# Side-chain swaps in a nanobody against a bacterial protein

The starting design was a nanobody (VHH) that sat along a strand of its target, with CDR2 and nearby framework residues against the strand and CDR3 on an adjoining loop. The target was a protein listed as uncultured bacterium extrachromosomal DNA RGI00343, possibly a single domain of it. Every structure and binding outcome described here was computed, not measured.

Target sequence: MQAMLQGKFMEQKSRTSKKTGEVIPLACIYSGGEVVEVVNADLSELEFGTEVSIPVLISSGNYGLYVRAVVDEE

Starting nanobody: QVQLQESGGGLVQAGGSLRLSCAASGRISSKGAMGWFRQAPGTEREFVAAIIWSSGISYYADSVKGRFTISIDKAKNTVYLQMNSLKPEDTAVYYCAAGKGKNLRGYADYWGQGTQVTVSS

Structure prediction before any mutation:
Amino acid sequence: MQAMLQGKFMEQKSRTSKKTGEVIPLACIYSGGEVVEVVNADLSELEFGTEVSIPVLISSGNYGLYVRAVVDEE
Amino acid sequence: QVQLQESGGGLVQAGGSLRLSCAASGRISSKGAMGWFRQAPGTEREFVAAIIWSSGISYYADSVKGRFTISIDKAKNTVYLQMNSLKPEDTAVYYCAAGKGKNLRGYADYWGQGTQVTVSS
Repeated sequence: MQAMLQGKFMEQKSRTSKKTGEVIPLACIYSGGEVVEVVNADLSELEFGTEVSIPVLISSGNYGLYVRAVVDEE
Repeated sequence: QVQLQESGGGLVQAGGSLRLSCAASGRISSKGAMGWFRQAPGTEREFVAAIIWSSGISYYADSVKGRFTISIDKAKNTVYLQMNSLKPEDTAVYYCAAGKGKNLRGYADYWGQGTQVTVSS
């Protein structure tokens, strides 16, 4: 499901894939009283608290919702 | 060298809507951003909104969040600012800006000439 996630940028994190070694950026967004980790979003240049709107893909699984940024073509 | 040209400014009643366009000539850095600043007479130029070119992620000044929406059309090399629920305090010259980095609040490399937006009560 595609959506727009709106909130405040709180923190930039990353995760390293054990399988590929790829470093995957994670942006922590405060929205609706919760912190949502947005996979594949790199907002490290932005200031803490910046109001953002992120195009996301939301998928569901056995462990809840997964939220990741939509990657545009070049 | 990037050249920016704004359009869409004008006079509008409070509560109304207006859409600004900014066409860029030349290449926009994939690591960069385009956006909008504004300046009212006797004030410093202030950040309004920006969009990161590669990802489509947008960010906003607190004073306009929920009322303004920035978008891009990469095929036309153009950024848009949809301004809704306009207030007299939004009256300003609006400048298109572009930067080689994602954070236009820090620094913008290129500027347009500006378009006047006047919101009457």

Residues are numbered sequentially along each chain, not by an antibody scheme. The binder's Ser58 and Tyr60 paired backbone to backbone with target Ser53 and Glu51. Binder Ile57 rested on target Leu43 and Ile54, and binder Tyr59 on target Leu46, Thr50 and Val52. Framework Lys65 and Lys74 formed salt bridges with target Glu51 and Asp72, while Lys102 and Asn103 of CDR3 met the target loop around Glu45. Each mutant was built on and compared with the baseline, the best design up to that point.

## p.Ile57Ser

The CDR2 mutant p.Ile57Ser scored far below the baseline. Isoleucine had lain against target Leu43 and Ile54, and with serine the nanobody could no longer be placed reliably. A small polar group probably could not cover this hydrophobic patch.

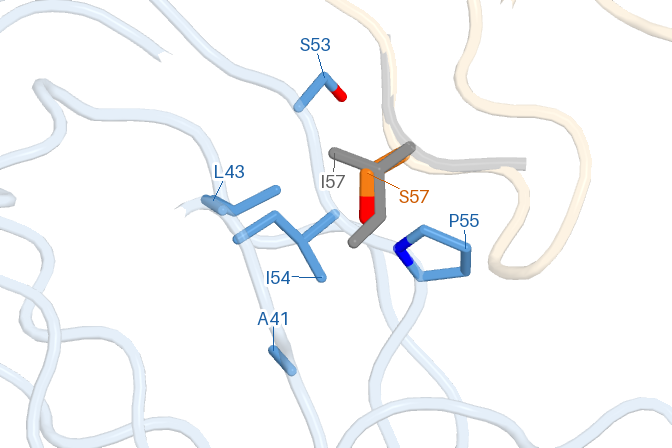
The p.Ile57Ser swap near target Leu43 and Ile54, with the old side chain gray, the new one orange and target residues blue. In every panel, a dashed line is a polar contact in that particular model; only those that persist from model to model count as bonds in the text.

## p.Asn103Leu

In CDR3, p.Asn103Leu was predicted to be deleterious. Asparagine had hydrogen-bonded to the backbone of target Glu45 and nestled against Glu45 and Leu46. Leucine, which lacks the amide, kept no stable contact. Binder Leu104 now touched Glu45, but binder Lys102 lost its hold on that residue.

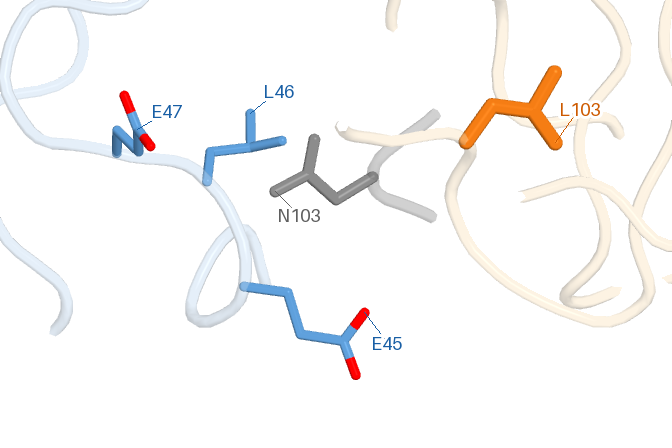
The p.Asn103Leu swap beside target Glu45, Leu46 and Glu47.

## p.Arg105Lys

The conservative CDR3 swap p.Arg105Lys was predicted to be neutral and was not kept. Arginine had only grazed target Glu47, whereas lysine formed a salt bridge with it. The new ion pair may have gained little over solvation by water.

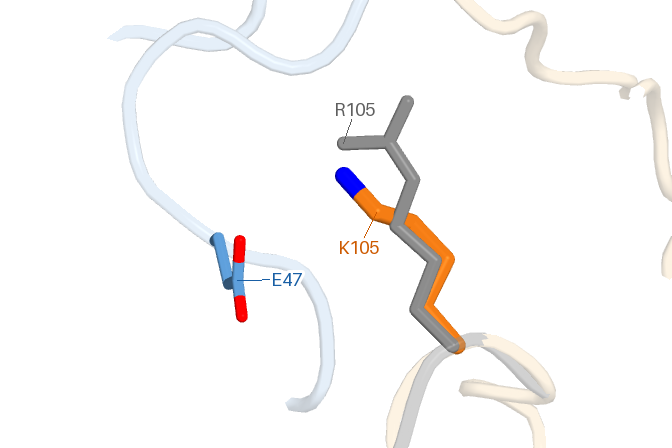
The p.Arg105Lys swap and target Glu47.

## p.Ile52Val

With p.Ile52Val in CDR2, the design ranked worse. Isoleucine had made marginal contact with target Leu43, and the shorter valine made none consistently. So small a loss did not readily explain the result.

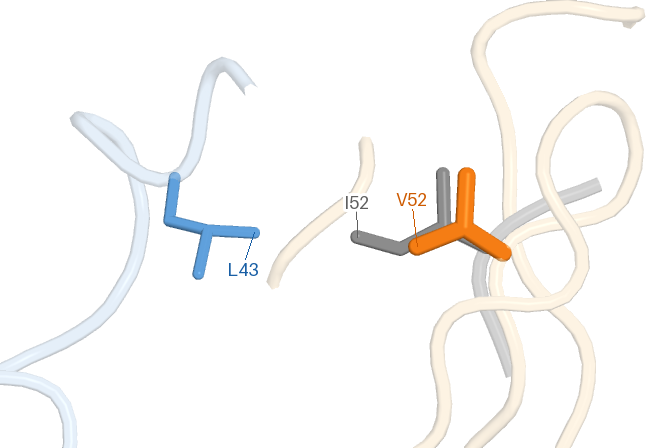
The p.Ile52Val swap near target Leu43.

## p.Asn103Val

The p.Asn103Val mutant underperformed in silico. Valine still touched target Glu45 but lost the hydrogen bond to its backbone and the contact with Leu46. Binder Lys102 again let go of Glu45, suggesting that asparagine also helped to position its neighbor.

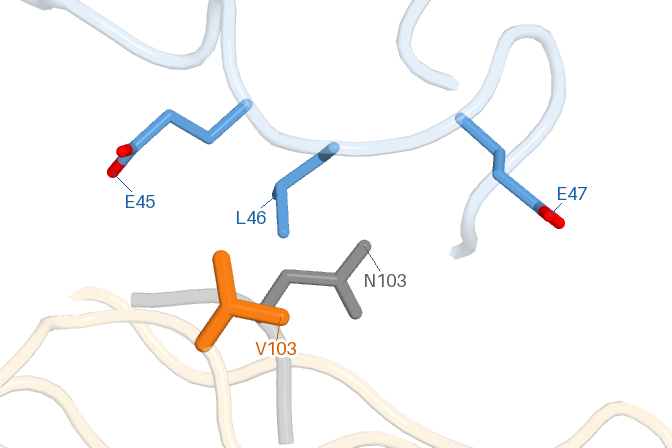
The p.Asn103Val swap with target Glu45, Leu46 and Glu47.

## p.Ile57Lys

The swap p.Ile57Lys ranked far worse than the baseline. Where isoleucine had fitted against target Leu43 and Ile54, lysine left the model without a dependable binding mode. As both lysine and serine fared badly, the site appeared to need nonpolar bulk.

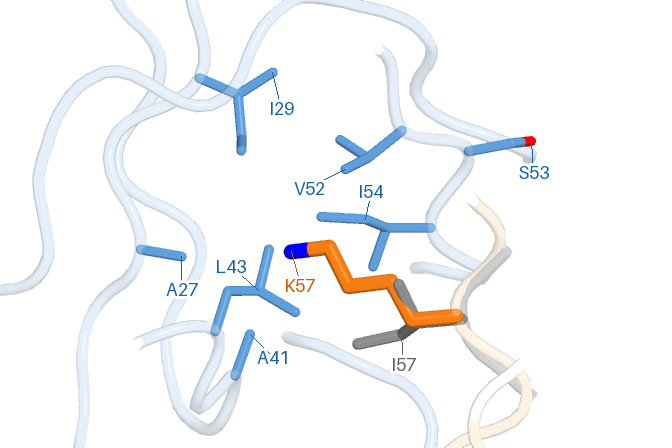
The p.Ile57Lys mutant laid onto the earlier design's pose, near target Leu43, Val52 and Ile54.

## p.Ser54Pro

By the model, the CDR2 mutant p.Ser54Pro was less likely to bind. Serine had brushed target Asp72, and proline pressed against it more fully, but binder Tyr60 lost its backbone hydrogen bond with target Glu51. Proline's rigid ring may have shifted the loop and disturbed the strand pairing.

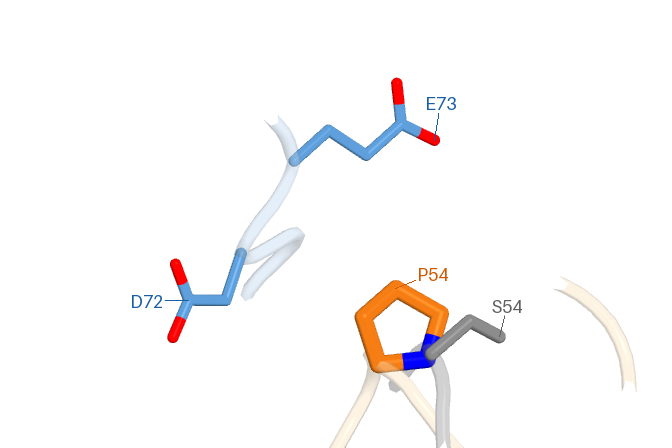
The p.Ser54Pro swap beside target Asp72 and Glu73.

## p.Lys102Tyr

The CDR3 mutant p.Lys102Tyr scored above the baseline and replaced it. Lysine had hydrogen-bonded to the backbone of target Asp42, touched Glu45 and bonded to that residue through its own backbone. Tyrosine hydrogen-bonded to the backbone of Asp42, Ser44 and Glu45 and lay against Leu43, Glu45 and Leu46. A flat ring tipped with a hydroxyl seemed well suited to a loop offering both leucines and free backbone groups.

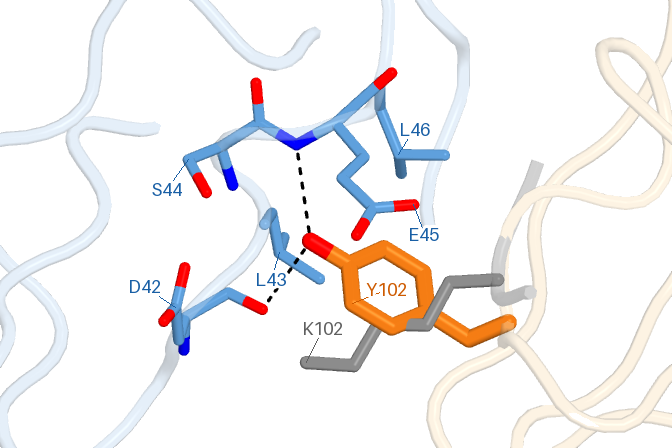
The p.Lys102Tyr swap at the target loop from Asp42 to Leu46.

## p.Tyr107His

Made on the new baseline, p.Tyr107His ranked about the same and was not carried forward. Neither ring engaged the target consistently from this CDR3 position.

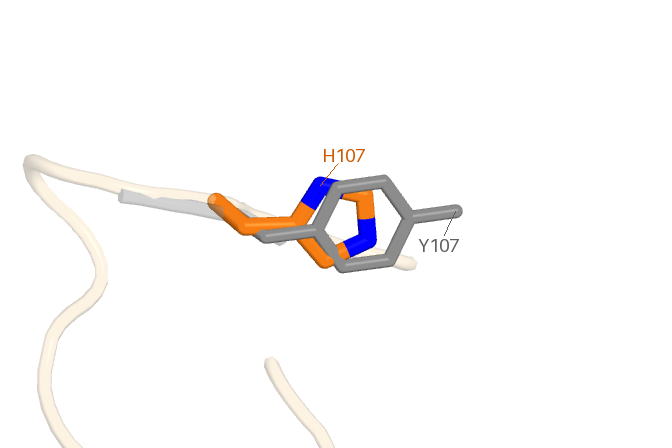
The p.Tyr107His swap, with no target residue close enough to draw.

## p.Gly106Ser

Next door, p.Gly106Ser scored roughly level with the baseline, which stayed in place. Glycine had no lasting contact with the target, and serine added none.

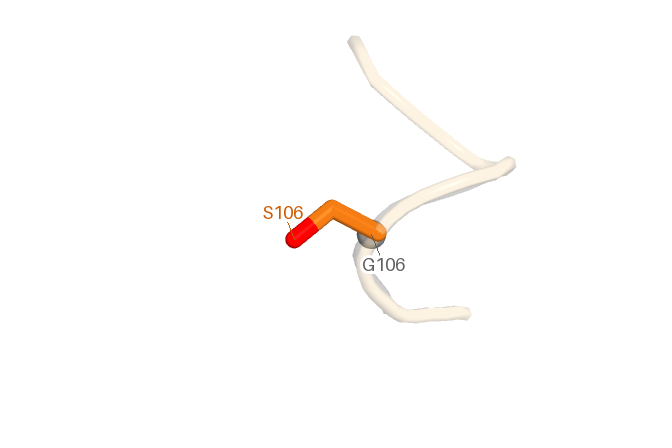
The p.Gly106Ser swap, with no target residue within drawing range.

## p.Tyr102Trp

The swap p.Tyr102Trp was predicted to be strongly deleterious. Tryptophan still lay against target Leu43, Glu45 and Leu46, but tyrosine's hydrogen bonds to the loop backbone disappeared. Binder Tyr59 and Asn103 also lost contact with target Val52 and Leu46, respectively, although binder Ser58 gained a hydrogen bond to the backbone of target Ser53. Aromatic packing alone was apparently insufficient, and the larger ring may have displaced its neighbors.

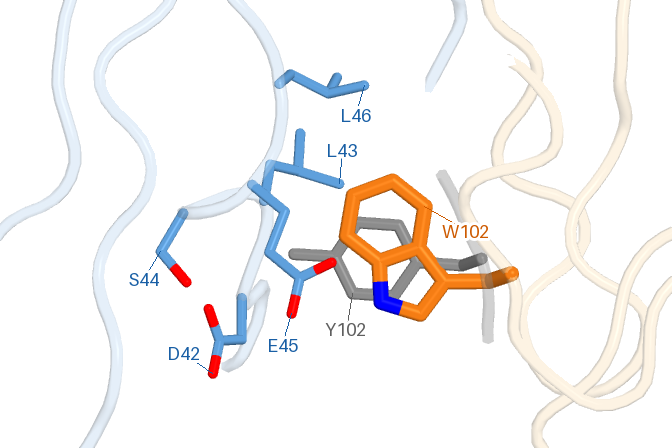
The p.Tyr102Trp swap against target Asp42 through Leu46.

## p.Gly56Arg

In CDR2, p.Gly56Arg outperformed the baseline in silico and was carried forward alongside p.Lys102Tyr. Glycine had only skimmed target Ser53 and Pro55, whereas arginine formed a salt bridge with target Asp72. Its length and positive charge probably let it exploit a carboxylate beyond glycine's reach.

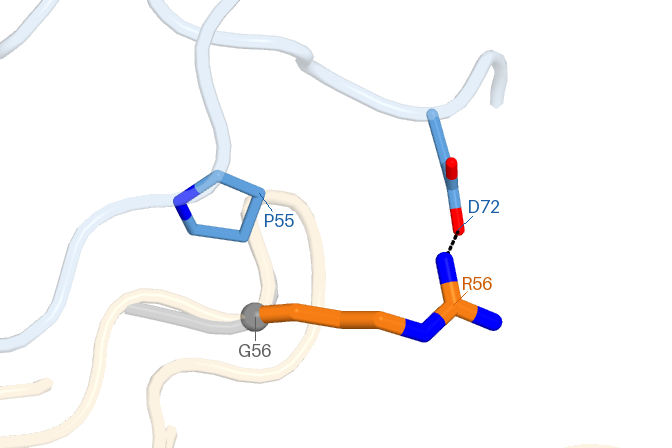
The p.Gly56Arg swap with target Pro55 and Asp72.

## p.Tyr102Asp

The p.Tyr102Asp mutant scored far below this updated baseline. Aspartate still touched target Glu45 but gave up tyrosine's hydrogen bonds and its contacts with Leu43 and Leu46. It also put a negative charge beside Glu45, probably adding repulsion. Binder Asp62 no longer sat near the similarly charged target Glu51, but this evidently did not compensate.

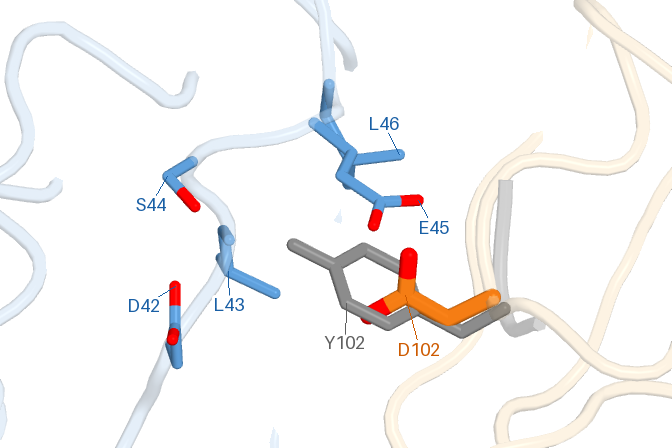
The p.Tyr102Asp swap beside target Asp42 through Leu46.

## p.Arg56Glu

The charge reversal p.Arg56Glu made the design much less likely to bind, by the model. The salt bridge with target Asp72 gave way to neighboring negative charges. Taken with the glycine result, this suggested that the sign of the charge mattered here.

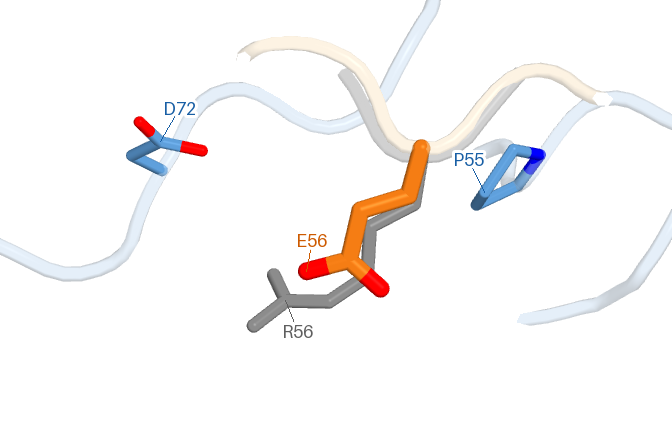
The p.Arg56Glu swap near target Pro55 and Asp72.

## p.Ser58Lys

In silico, the CDR2 swap p.Ser58Lys underperformed by a wide margin. The backbone hydrogen bond with target Ser53 survived, and lysine additionally leaned on that residue. These contacts did not account for the decline.

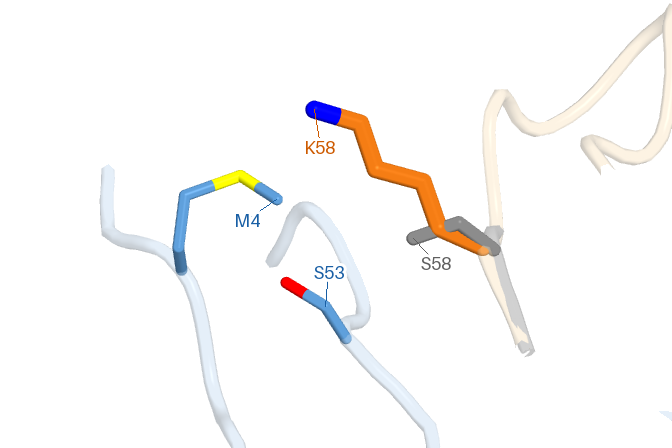
The p.Ser58Lys swap with target Met4 and Ser53.

## p.Ile52Thr

The p.Ile52Thr mutant ranked far worse. Isoleucine's light touch on target Leu43 vanished, and target Glu51 lost both its backbone pairing with binder Tyr60 and its packing with binder Lys65. Binder Ile57 gained contact with target Val52, and binder Tyr102 gained hydrogen bonds to target Asp42 and Glu45, without rescuing the design. Since valine had also fallen short, isoleucine may have supported the shape of the binding surface.

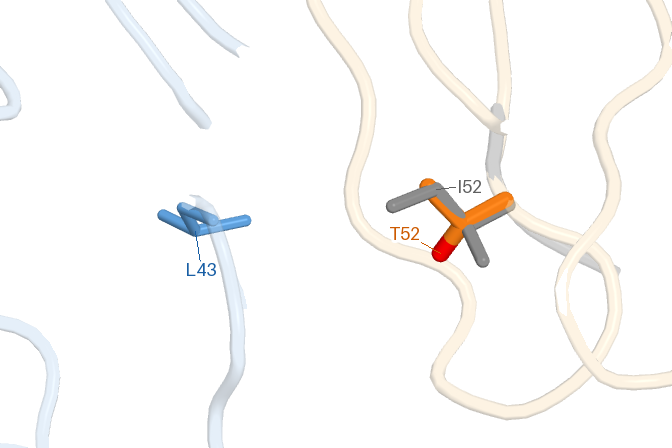
The p.Ile52Thr swap and target Leu43.

## p.Asn103Thr

The swap p.Asn103Thr was predicted to be highly deleterious. Threonine lost asparagine's hydrogen bond to the backbone of target Glu45 and scarcely reached Glu45 or Leu46. Together with leucine and valine, it suggested that the site needed both the reach and the polarity of the amide.

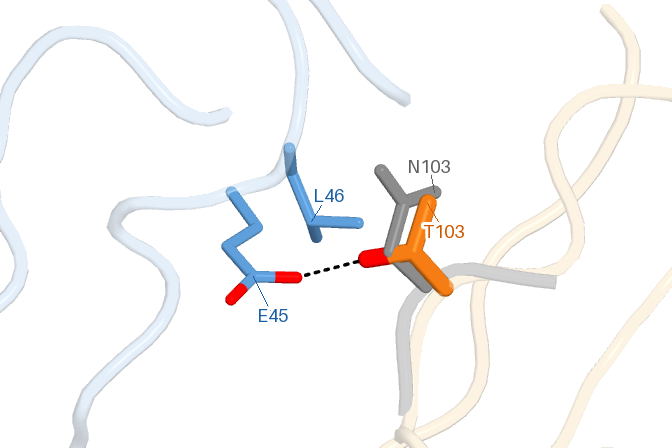
The p.Asn103Thr swap beside target Glu45 and Leu46.

## The resulting design

The best design carried p.Gly56Arg and p.Lys102Tyr and ranked far better than the start. Its confidently predicted interface kept the original strand pairing and also showed a backbone hydrogen bond between binder Ser54 and target Asp72.

Final nanobody: QVQLQESGGGLVQAGGSLRLSCAASGRISSKGAMGWFRQAPGTEREFVAAIIWSSRISYYADSVKGRFTISIDKAKNTVYLQMNSLKPEDTAVYYCAAGKGYNLRGYADYWGQGTQVTVSS

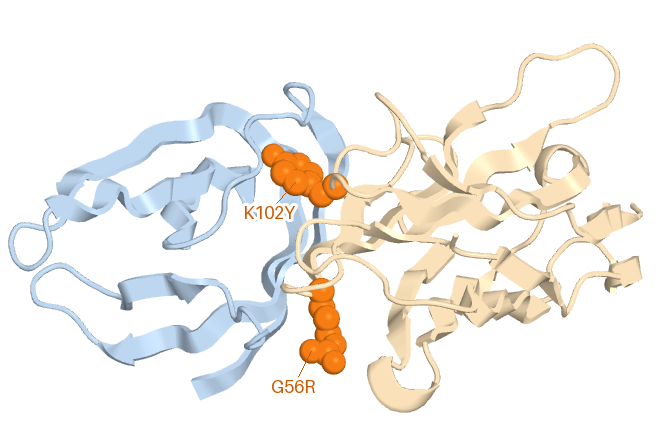
The whole final complex, with the target pale blue, the binder pale orange and the side chains from p.Gly56Arg and p.Lys102Tyr as orange spheres.

## What the target asks of a binder

The predictions favored a binder that paired with the target strand through the backbones of Ser58 and Tyr60, with hydrophobic Ile57 and aromatic Tyr59 covering the adjacent nonpolar surface. The target loop from Asp42 to Leu46 was best served by side chains that both packed against it and hydrogen-bonded to its backbone, namely tyrosine at binder position 102 and asparagine at 103. Positive binder residues met the target's acids, with Arg56 and Lys74 at Asp72 and Lys65 at Glu51, although a salt bridge to target Glu47 brought no gain.

On the binder, the predictions disfavored polar or charged residues at 57, acids at 56 or 102, tryptophan at 102, and leucine, valine or threonine at 103. They also argued against shortening Ile52 or placing proline at 54 or lysine at 58. The swaps tried at positions 105 to 107 made little difference.